Mutating a nanobody against TsaE

The target is the tRNA threonylcarbamoyladenosine biosynthesis protein TsaE from Aminobacterium.

Target sequence: MEITTASPEETKQVGIYMSDHVYPGLSILLYGDLGAGKTMLVRGLGEGLGARGVRSPSFTLINEYNGRLPLAHVDLYRLEKGEEYDLGLSEYLDDGFVMVIEWPDRLNVLPPEDTWILFFDRVSENVRRISFEAKGEKACQKLHALYKELEESKS

Starting nanobody, numbered sequentially: QVQLVESGGGLVQAGGSLRLACIASGRTDSINWMAWFRQAPGKEREFVAAIHLQVGHTYYGESVKGRFTISRDNAKNTVYLQMNRLKPEDTAVYFCAAISYLSGSPRSLTEYSFWGQGTQVTVSS

Folding the sequences together gives this model.
């Protein structure tokens, strides 16, 4: 599945649509260059969930939000591979968070299911290409529903 | 820590095909991306294709899109480049590259830390 957005506002809108299809324990892995639209998509997801920030007591790499579902936004850019165990990422998933992970190459092992995998590509100054993949039966079903909604919104 | 060895280069007629292989050895569990770059005489090294080793997602340079296919065999720690409908303009040394941590675009030469010695591809008209 692949979509193209023509502005930061369109990329944010994709995040808003995603908010209707995420579920407790879903991981969303964001691959892509700095400035490729990851932040705008996460902002849209948070807005769609009605998310408000909460103080993270233990980690500066994780921003927690409360909304229709709890959201953890994780930036692994500076993390060495294998150190994610010290962050308690599996505990967030067990607690029913939707977890959005930037720079997931730092993960030692990718989640085997309940995962969306997004690859961002900067086509031009305002144009982004986003490729979507899923791991797990529910993740695939929800991604398919998202894709149908995105296709219908283009009209 | 990671060594890359290319093979499969050679001389081929225009319109022909070649398959390059890049075998990774050493700490191969530490790399997430592998790519092909090429360098024609007197030109700068140019992006050809890249693949994410765990997910299988691919990127292609515009000049090779639709003609070249990058693929992987993780059991053999090998990445392949299938080159079809070769043109004289494809003549270059082809380099395999790899990276542990991506901080930018997989298309960017400067993102890759490990490089092979290169294999010559010559396409005659």
């Amino acid at each position: 599945m692949e979509i193209t957005t023509a502005s930061p506002e369109e990329t944010k809108q994709v995040g808003i649509y995603m908010s209707d299809h995420v579920y407790p324990g879903l991981s969303i892995l964001l691959y892509g260059d700095l400035g490729a639209g990851k932040t705008m998509l996460v902002r849209g997801l948070g807005e769609g969930l009605g998310a408000r920030g909460v103080r993270s007591p233990s980690f500066t790499l994780i921003n927690e939000y409360n909304g229709r579902l709890p959201l953890a936004h994780v930036d692994l850019y500076r993390l060495e591979k294998g150190e994610e165990y010290d962050l308690g990422l599996s505990e967030y998933l067990d607690d029913g968070f939707v977890m959005v992970i930037e720079w997931p190459d730092r993960l030692n092992v990718l989640p085997p299911e309940d995962t969306w995998i997004l690859f961002f590509d900067r086509v031009s100054e305002n144009v982004r290409r986003i490729s979507f993949e899923a791991k797990g039966e529910k993740a695939c079903q929800k991604l398919h529903a998202l894709y149908k909604e995105l296709e219908e919104s283009k009209s | 820590q990671v060594q890359l060895v290319e093979s499969g280069g050679g001389l081929v007629q225009a319109g022909g095909s070649l398959r390059l292989a890049c075998i990774a050895s050493g700490r191969t569990d530490s790399i997430n991306w592998m790519a092909w770059f090429r360098q024609a005489p007197g030109k700068e090294r140019e992006f050809v294709a890249a693949i994410h080793l765990q997910v299988g997602h691919t990127y292609y340079g515009e000049s090779v899109k639709g003609r070249f296919t990058i693929s992987r065999d993780n059991a053999k720690n090998t990445v392949y480049l299938q080159m079809n409908r070769l043109k004289p303009e494809d003549t270059a040394v082809y380099f395999c590259a790899a990276i542990s941590y991506l901080s930018g675009s997989p298309r960017s030469l400067t993102e890759y830390s490990f490089w092979g010695q290169g294999t010559q591809v010559t396409v005659s008209s």

Every structure and binding outcome here is a computational prediction, not a measurement.

1. Incorporating N to S at position 32 and W to F at position 33 is predicted to reduce affinity. In the parent sequence, both CDR1 residues hydrogen bond to target D105, N32 through its backbone, and W33 also rests against target F119. The variant cannot be placed reliably. Serine is shorter and phenylalanine lacks the indole NH, so a weaker hold on D105 is plausible.

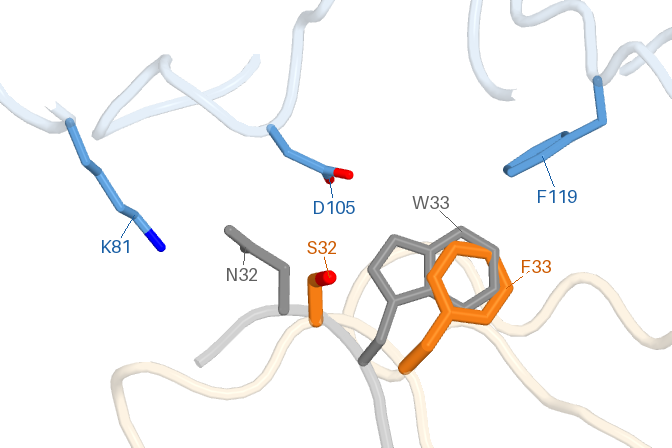
W33F and N32S near target K81, D105 and F119, with old side chains gray, new ones orange and target residues blue. Throughout, dashed lines are the polar contacts of just the one model drawn; the description keeps to bonds found in a majority of the models.

2. When N to D at position 32, H to L at 52, Y to F at 101 and S to T at 105 are introduced, modelled binding declines. Originally, binder N32 and H52 hydrogen bond to target D105, H52 touches target Y31 and F119, Y101 meets target K81 and R106, and S105 grazes target D33. No dependable complex emerges. Adding an acid beside D105 while removing a donor could explain this.

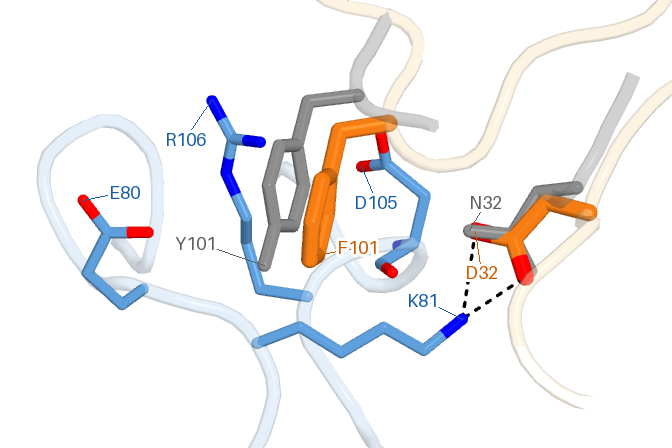
Y101F and N32D with target E80, K81, D105 and R106.

3. With H to N at position 52, H to F at 57, L to G at 102 and S to Y at 108, affinity is estimated to be lower than the parent's. Both CDR2 histidines normally lie against target F119, while binder L102 only brushes target W103 and D105, and S108 has no lasting partner. The variant's placement is uncertain, though disturbing both rings is a reasonable suspect.

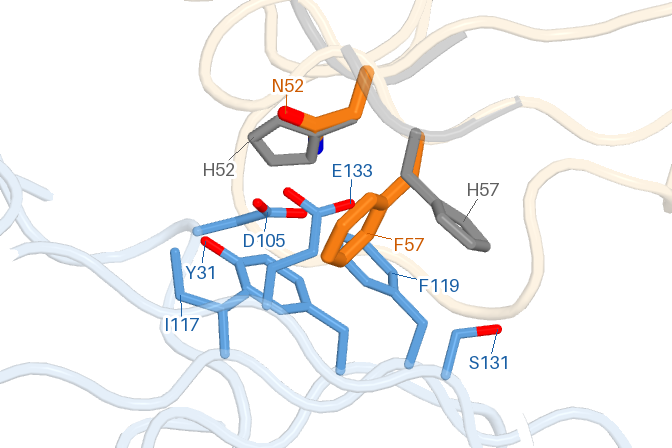
H57F and H52N laid onto the parent's pose, with target Y31, D105, I117, F119, S131 and E133.

4. The complex is likely looser, by prediction, with V to Y at position 55, H to V at 57, S to R at 103 and G to M at 104. Binder V55 sits on hydrophobic target I117 and F119, with H57 alongside. Binder S103 and G104 skim target D33 and W103. No trustworthy pose results, so I can't separate the CDR2 changes from the added CDR3 bulk.

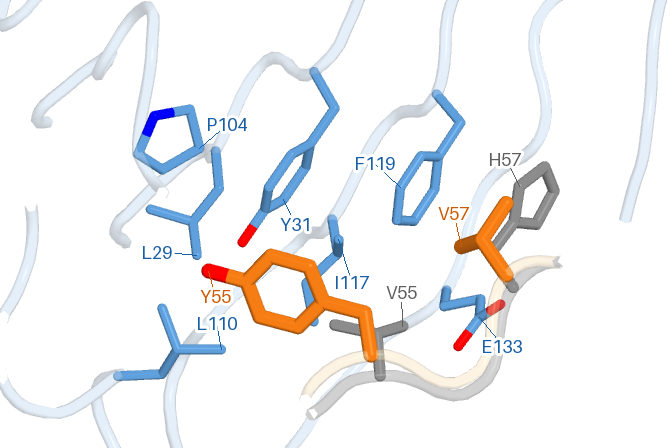
V55Y and H57V laid onto the parent's pose, with target L29, Y31, L110, I117, F119 and E133.

5. The calculations indicate that H to R at position 57, Y to N at 59, Y to Q at 101 and R to N at 107 disfavor complex formation. These replace three rings that contact target F119, D121, K81 and R106, plus an arginine salt-bridged to D121. The new contacts are unresolved, but less contact surface is a plausible cost.

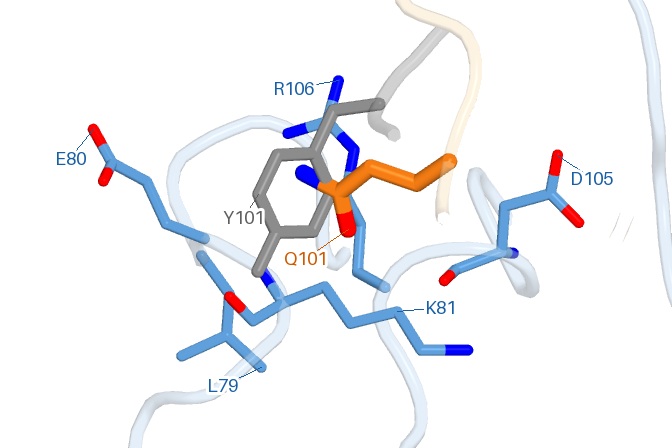
Y101Q with target L79, E80, K81, D105 and R106.

6. For Q to R at position 54 and S to G at 105, the model expects binding to fall. Binder Q54 leans on target L110, and S105 hardly reaches target D33. The variant finds no convincing orientation. A charge may sit poorly beside leucine, or glycine may loosen CDR3.

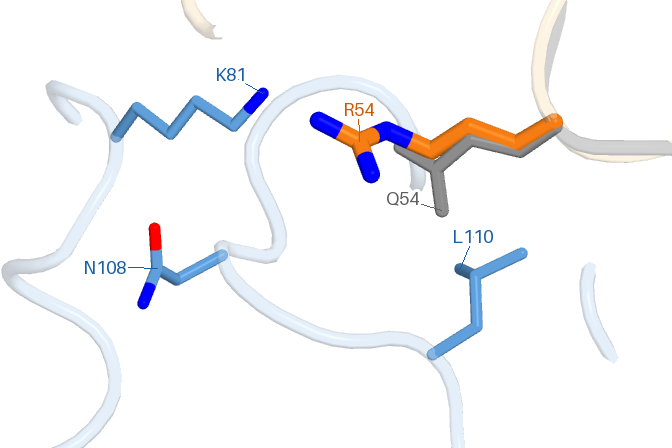
Q54R laid onto the parent's pose, with target K81, N108 and L110.

7. Incorporating H to R at position 57 alone is predicted to reduce affinity. Histidine rests against target F119, whereas the arginine variant has no well-defined binding mode. This mutation could have sufficed to hurt trial 5, and I infer that the site prefers histidine's compact, polar ring.

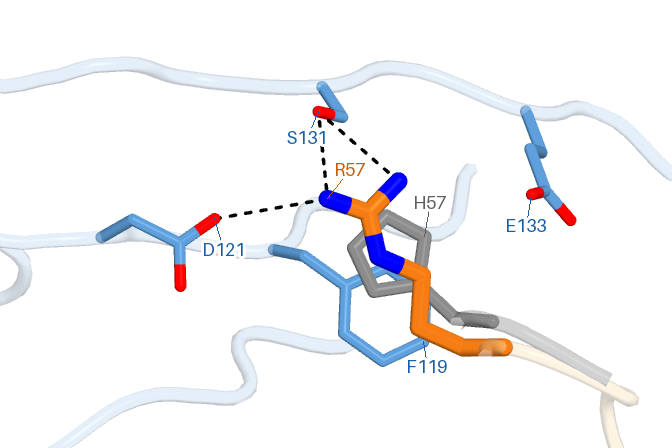
H57R with target F119, D121, S131 and E133.

8. When L to P at position 102 and S to T at 105 are introduced, predicted binding improves. Glancing CDR3 contacts become firm ones: binder P102 settles against target W103 and R106, and T105 against target D33. Binder V55 also reaches target Y31, although W33 loses its hydrogen bond to target D105 and Y101 slips off target R106. Proline and branched threonine may steady the loop. Both enter the parent sequence.

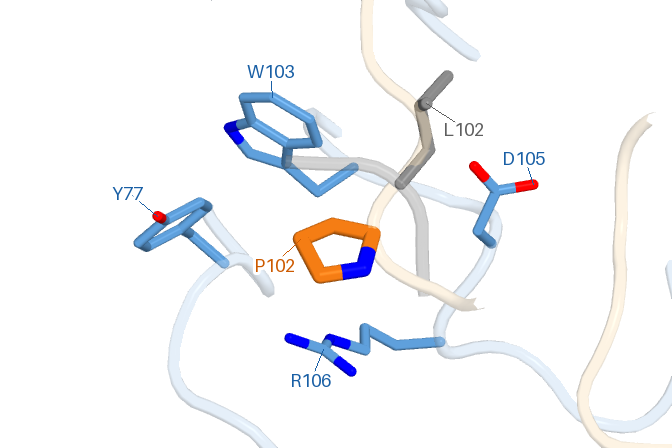
L102P with target Y77, W103, D105 and R106.

9. With S to N at position 103 and T to D at 110, affinity is estimated to be higher than the parent's. Binder S103 grazes target W103 and D105, N103 grazes D33, Y77, W103 and R106, and position 110 has no stable contact either way. Elsewhere, binder Y59 gains a hydrogen bond to target D121 and Y101 regains target R106, while H52 leaves target F119 and P102 leaves R106. These mixed shifts don't clearly explain the gain. Both mutations stay.

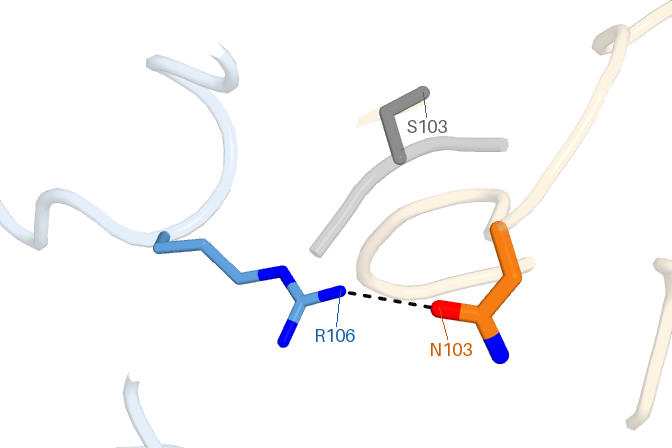
S103N beside target R106, with the old binder laid onto the new pose.

10. The modelled complex is likely much looser with N to R at position 32 and V to P at 55. The parent uses N32 to hold target D105, and V55 to cover target I117 and F119. The variant cannot be positioned with confidence. Arginine may be too long despite its complementary charge, or proline may distort CDR2.

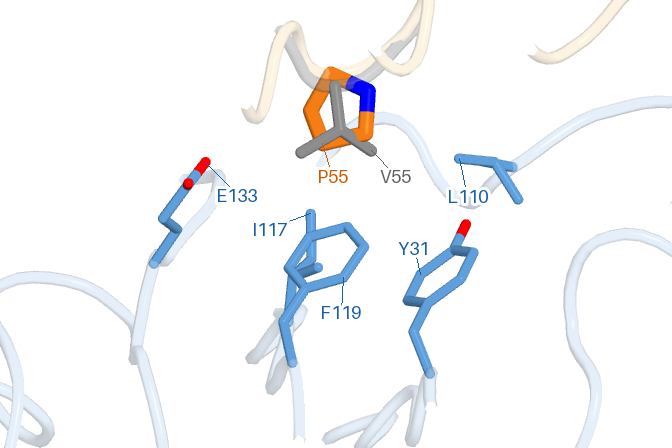
V55P laid onto the parent's pose, with target Y31, L110, I117, F119 and E133.

11. The calculations indicate that Y to S at position 101 favors complex formation. Tyrosine spans target K81, D105 and R106. Serine gives up K81, keeps the other two and adds a hydrogen bond to R106, which apparently outweighs the lost surface in this setting. Binder S101 is carried forward.

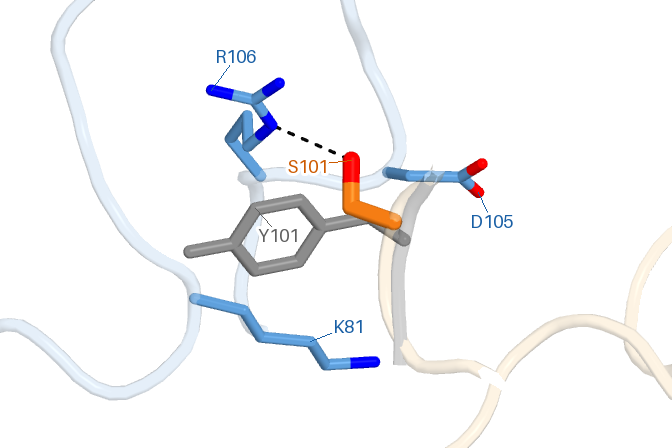
Y101S with target K81, D105 and R106.

12. For Q to F at position 54 and S to Y at 101, the model expects binding to fall sharply. The pair removes the serine that hydrogen bonds to target R106 and puts a rigid ring where glutamine meets target L110. No reliable pose remains. Since earlier parents accommodate Y101, I suspect F54 contributes, though it isn't tested alone.

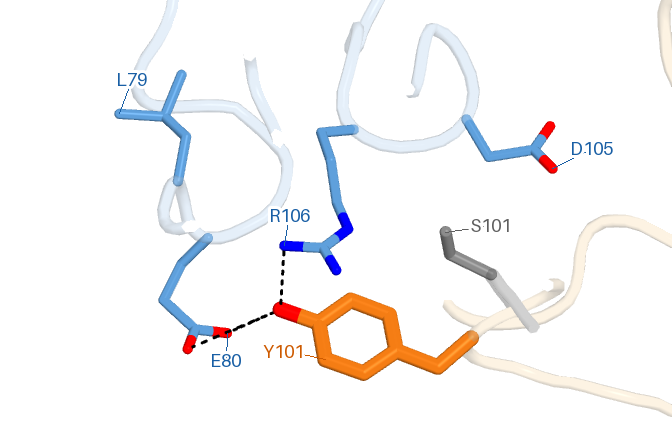
S101Y with target L79, E80, D105 and R106.

13. Incorporating H to Q at position 57 is predicted to reduce affinity greatly. Glutamine still touches target F119, as histidine does, so the contacts don't explain the drop. As with arginine, a flexible chain seems a poor substitute for this ring.

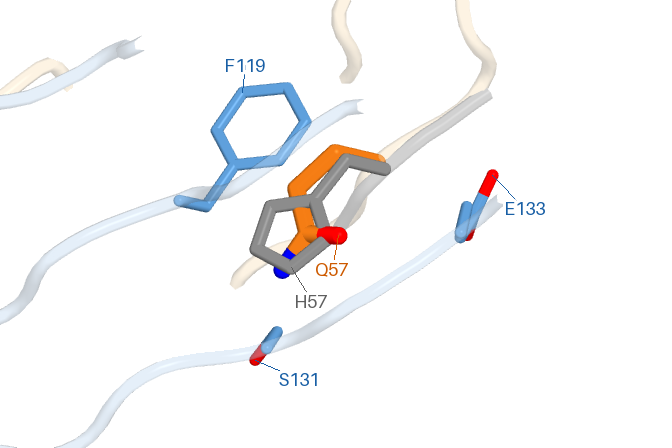
H57Q with target F119, S131 and E133.

14. When V to W at position 55, S to Y at 101, R to L at 107 and L to P at 109 are introduced, predicted binding improves. Valine reaches target I117 and F119, while tryptophan also covers L29, Y31 and L110 and hydrogen bonds to Y31. Binder Y101 trades the hydrogen bond to target R106 for contact with K81. Binder L107 abandons the salt bridge to target D121, and position 109 remains without a partner. Binder H52 regains target F119, P102 meets target D105, and T105 gains a backbone hydrogen bond to target D33. A large indole suits this mostly hydrophobic patch and may drive the gain, but it isn't isolated. All four are kept.

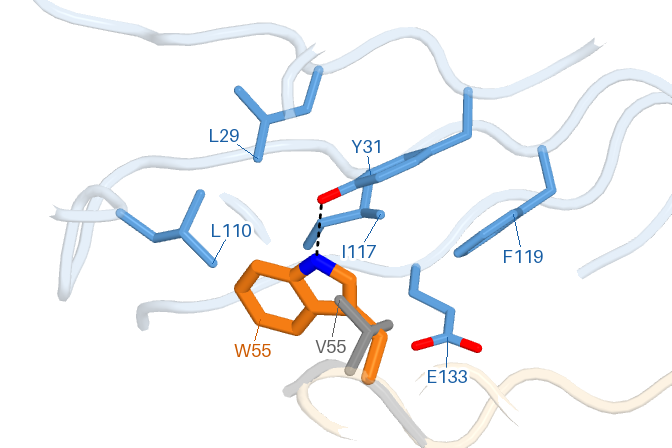
V55W with target L29, Y31, L110, I117, F119 and E133.

15. With Y to R at position 101 and P to K at 102, affinity is estimated to be far lower than the parent's. Binder Y101 lies against target K81, D105 and R106, and P102 against D105. Their replacements make only fleeting contacts, and binder T105 loses its backbone hydrogen bond to target D33. Repulsion from K81 and R106, together with a floppier loop, could be responsible.

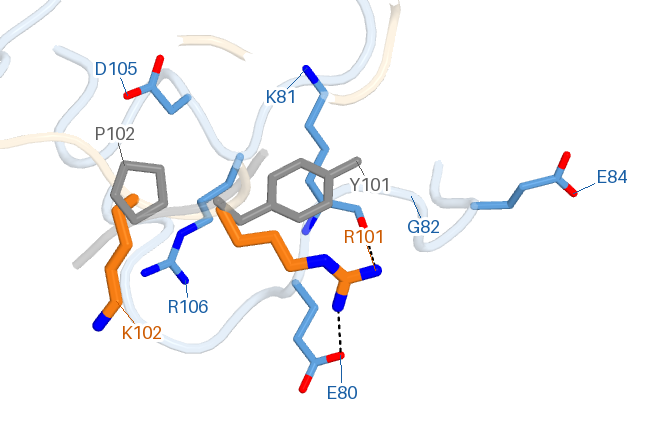
Y101R and P102K with target E80, K81, G82, E84, D105 and R106.

The best design overall comes from trial 14, with a confidently modelled interface and much better predicted binding than the start. It carries V to W at position 55, L to P at 102, S to N at 103, S to T at 105, R to L at 107, L to P at 109 and T to D at 110.

Final sequence: QVQLVESGGGLVQAGGSLRLACIASGRTDSINWMAWFRQAPGKEREFVAAIHLQWGHTYYGESVKGRFTISRDNAKNTVYLQMNRLKPEDTAVYFCAAISYPNGTPLSPDEYSFWGQGTQVTVSS

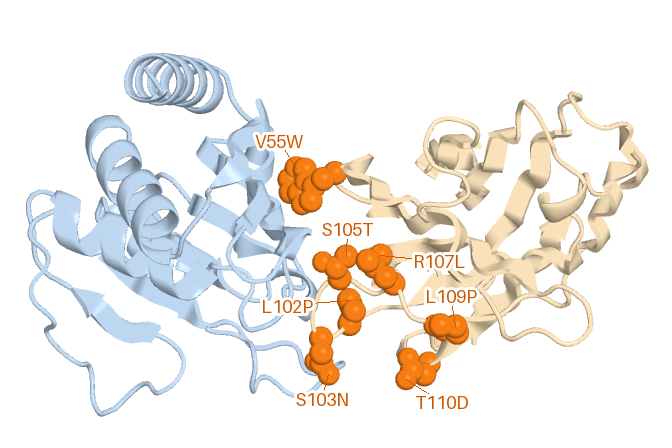
The final complex, with the target pale blue, the binder pale orange and side chains that differ from the start as orange spheres.

So what does TsaE want? The predictions favor hydrogen bonds to target D105 from binder N32, W33 and H52, and a large aromatic, W55, over target L29, Y31, L110, I117 and F119. Around it, they favor keeping binder Q54 by target L110, H57 on F119 and Y59 hydrogen bonded to D121. In CDR3, they favor uncharged residues: tyrosine or serine at 101, proline at 102, N103 hydrogen bonded to target R106, and T105 against target D33. The salt bridge from binder position 107 appears dispensable.

The clearest thing to avoid is replacing binder H57. The predictions also disfavor positive charges at binder 101 and 102, proline at 55, and changes at 32, 33, 52 or 54, though that evidence comes only from combined mutations.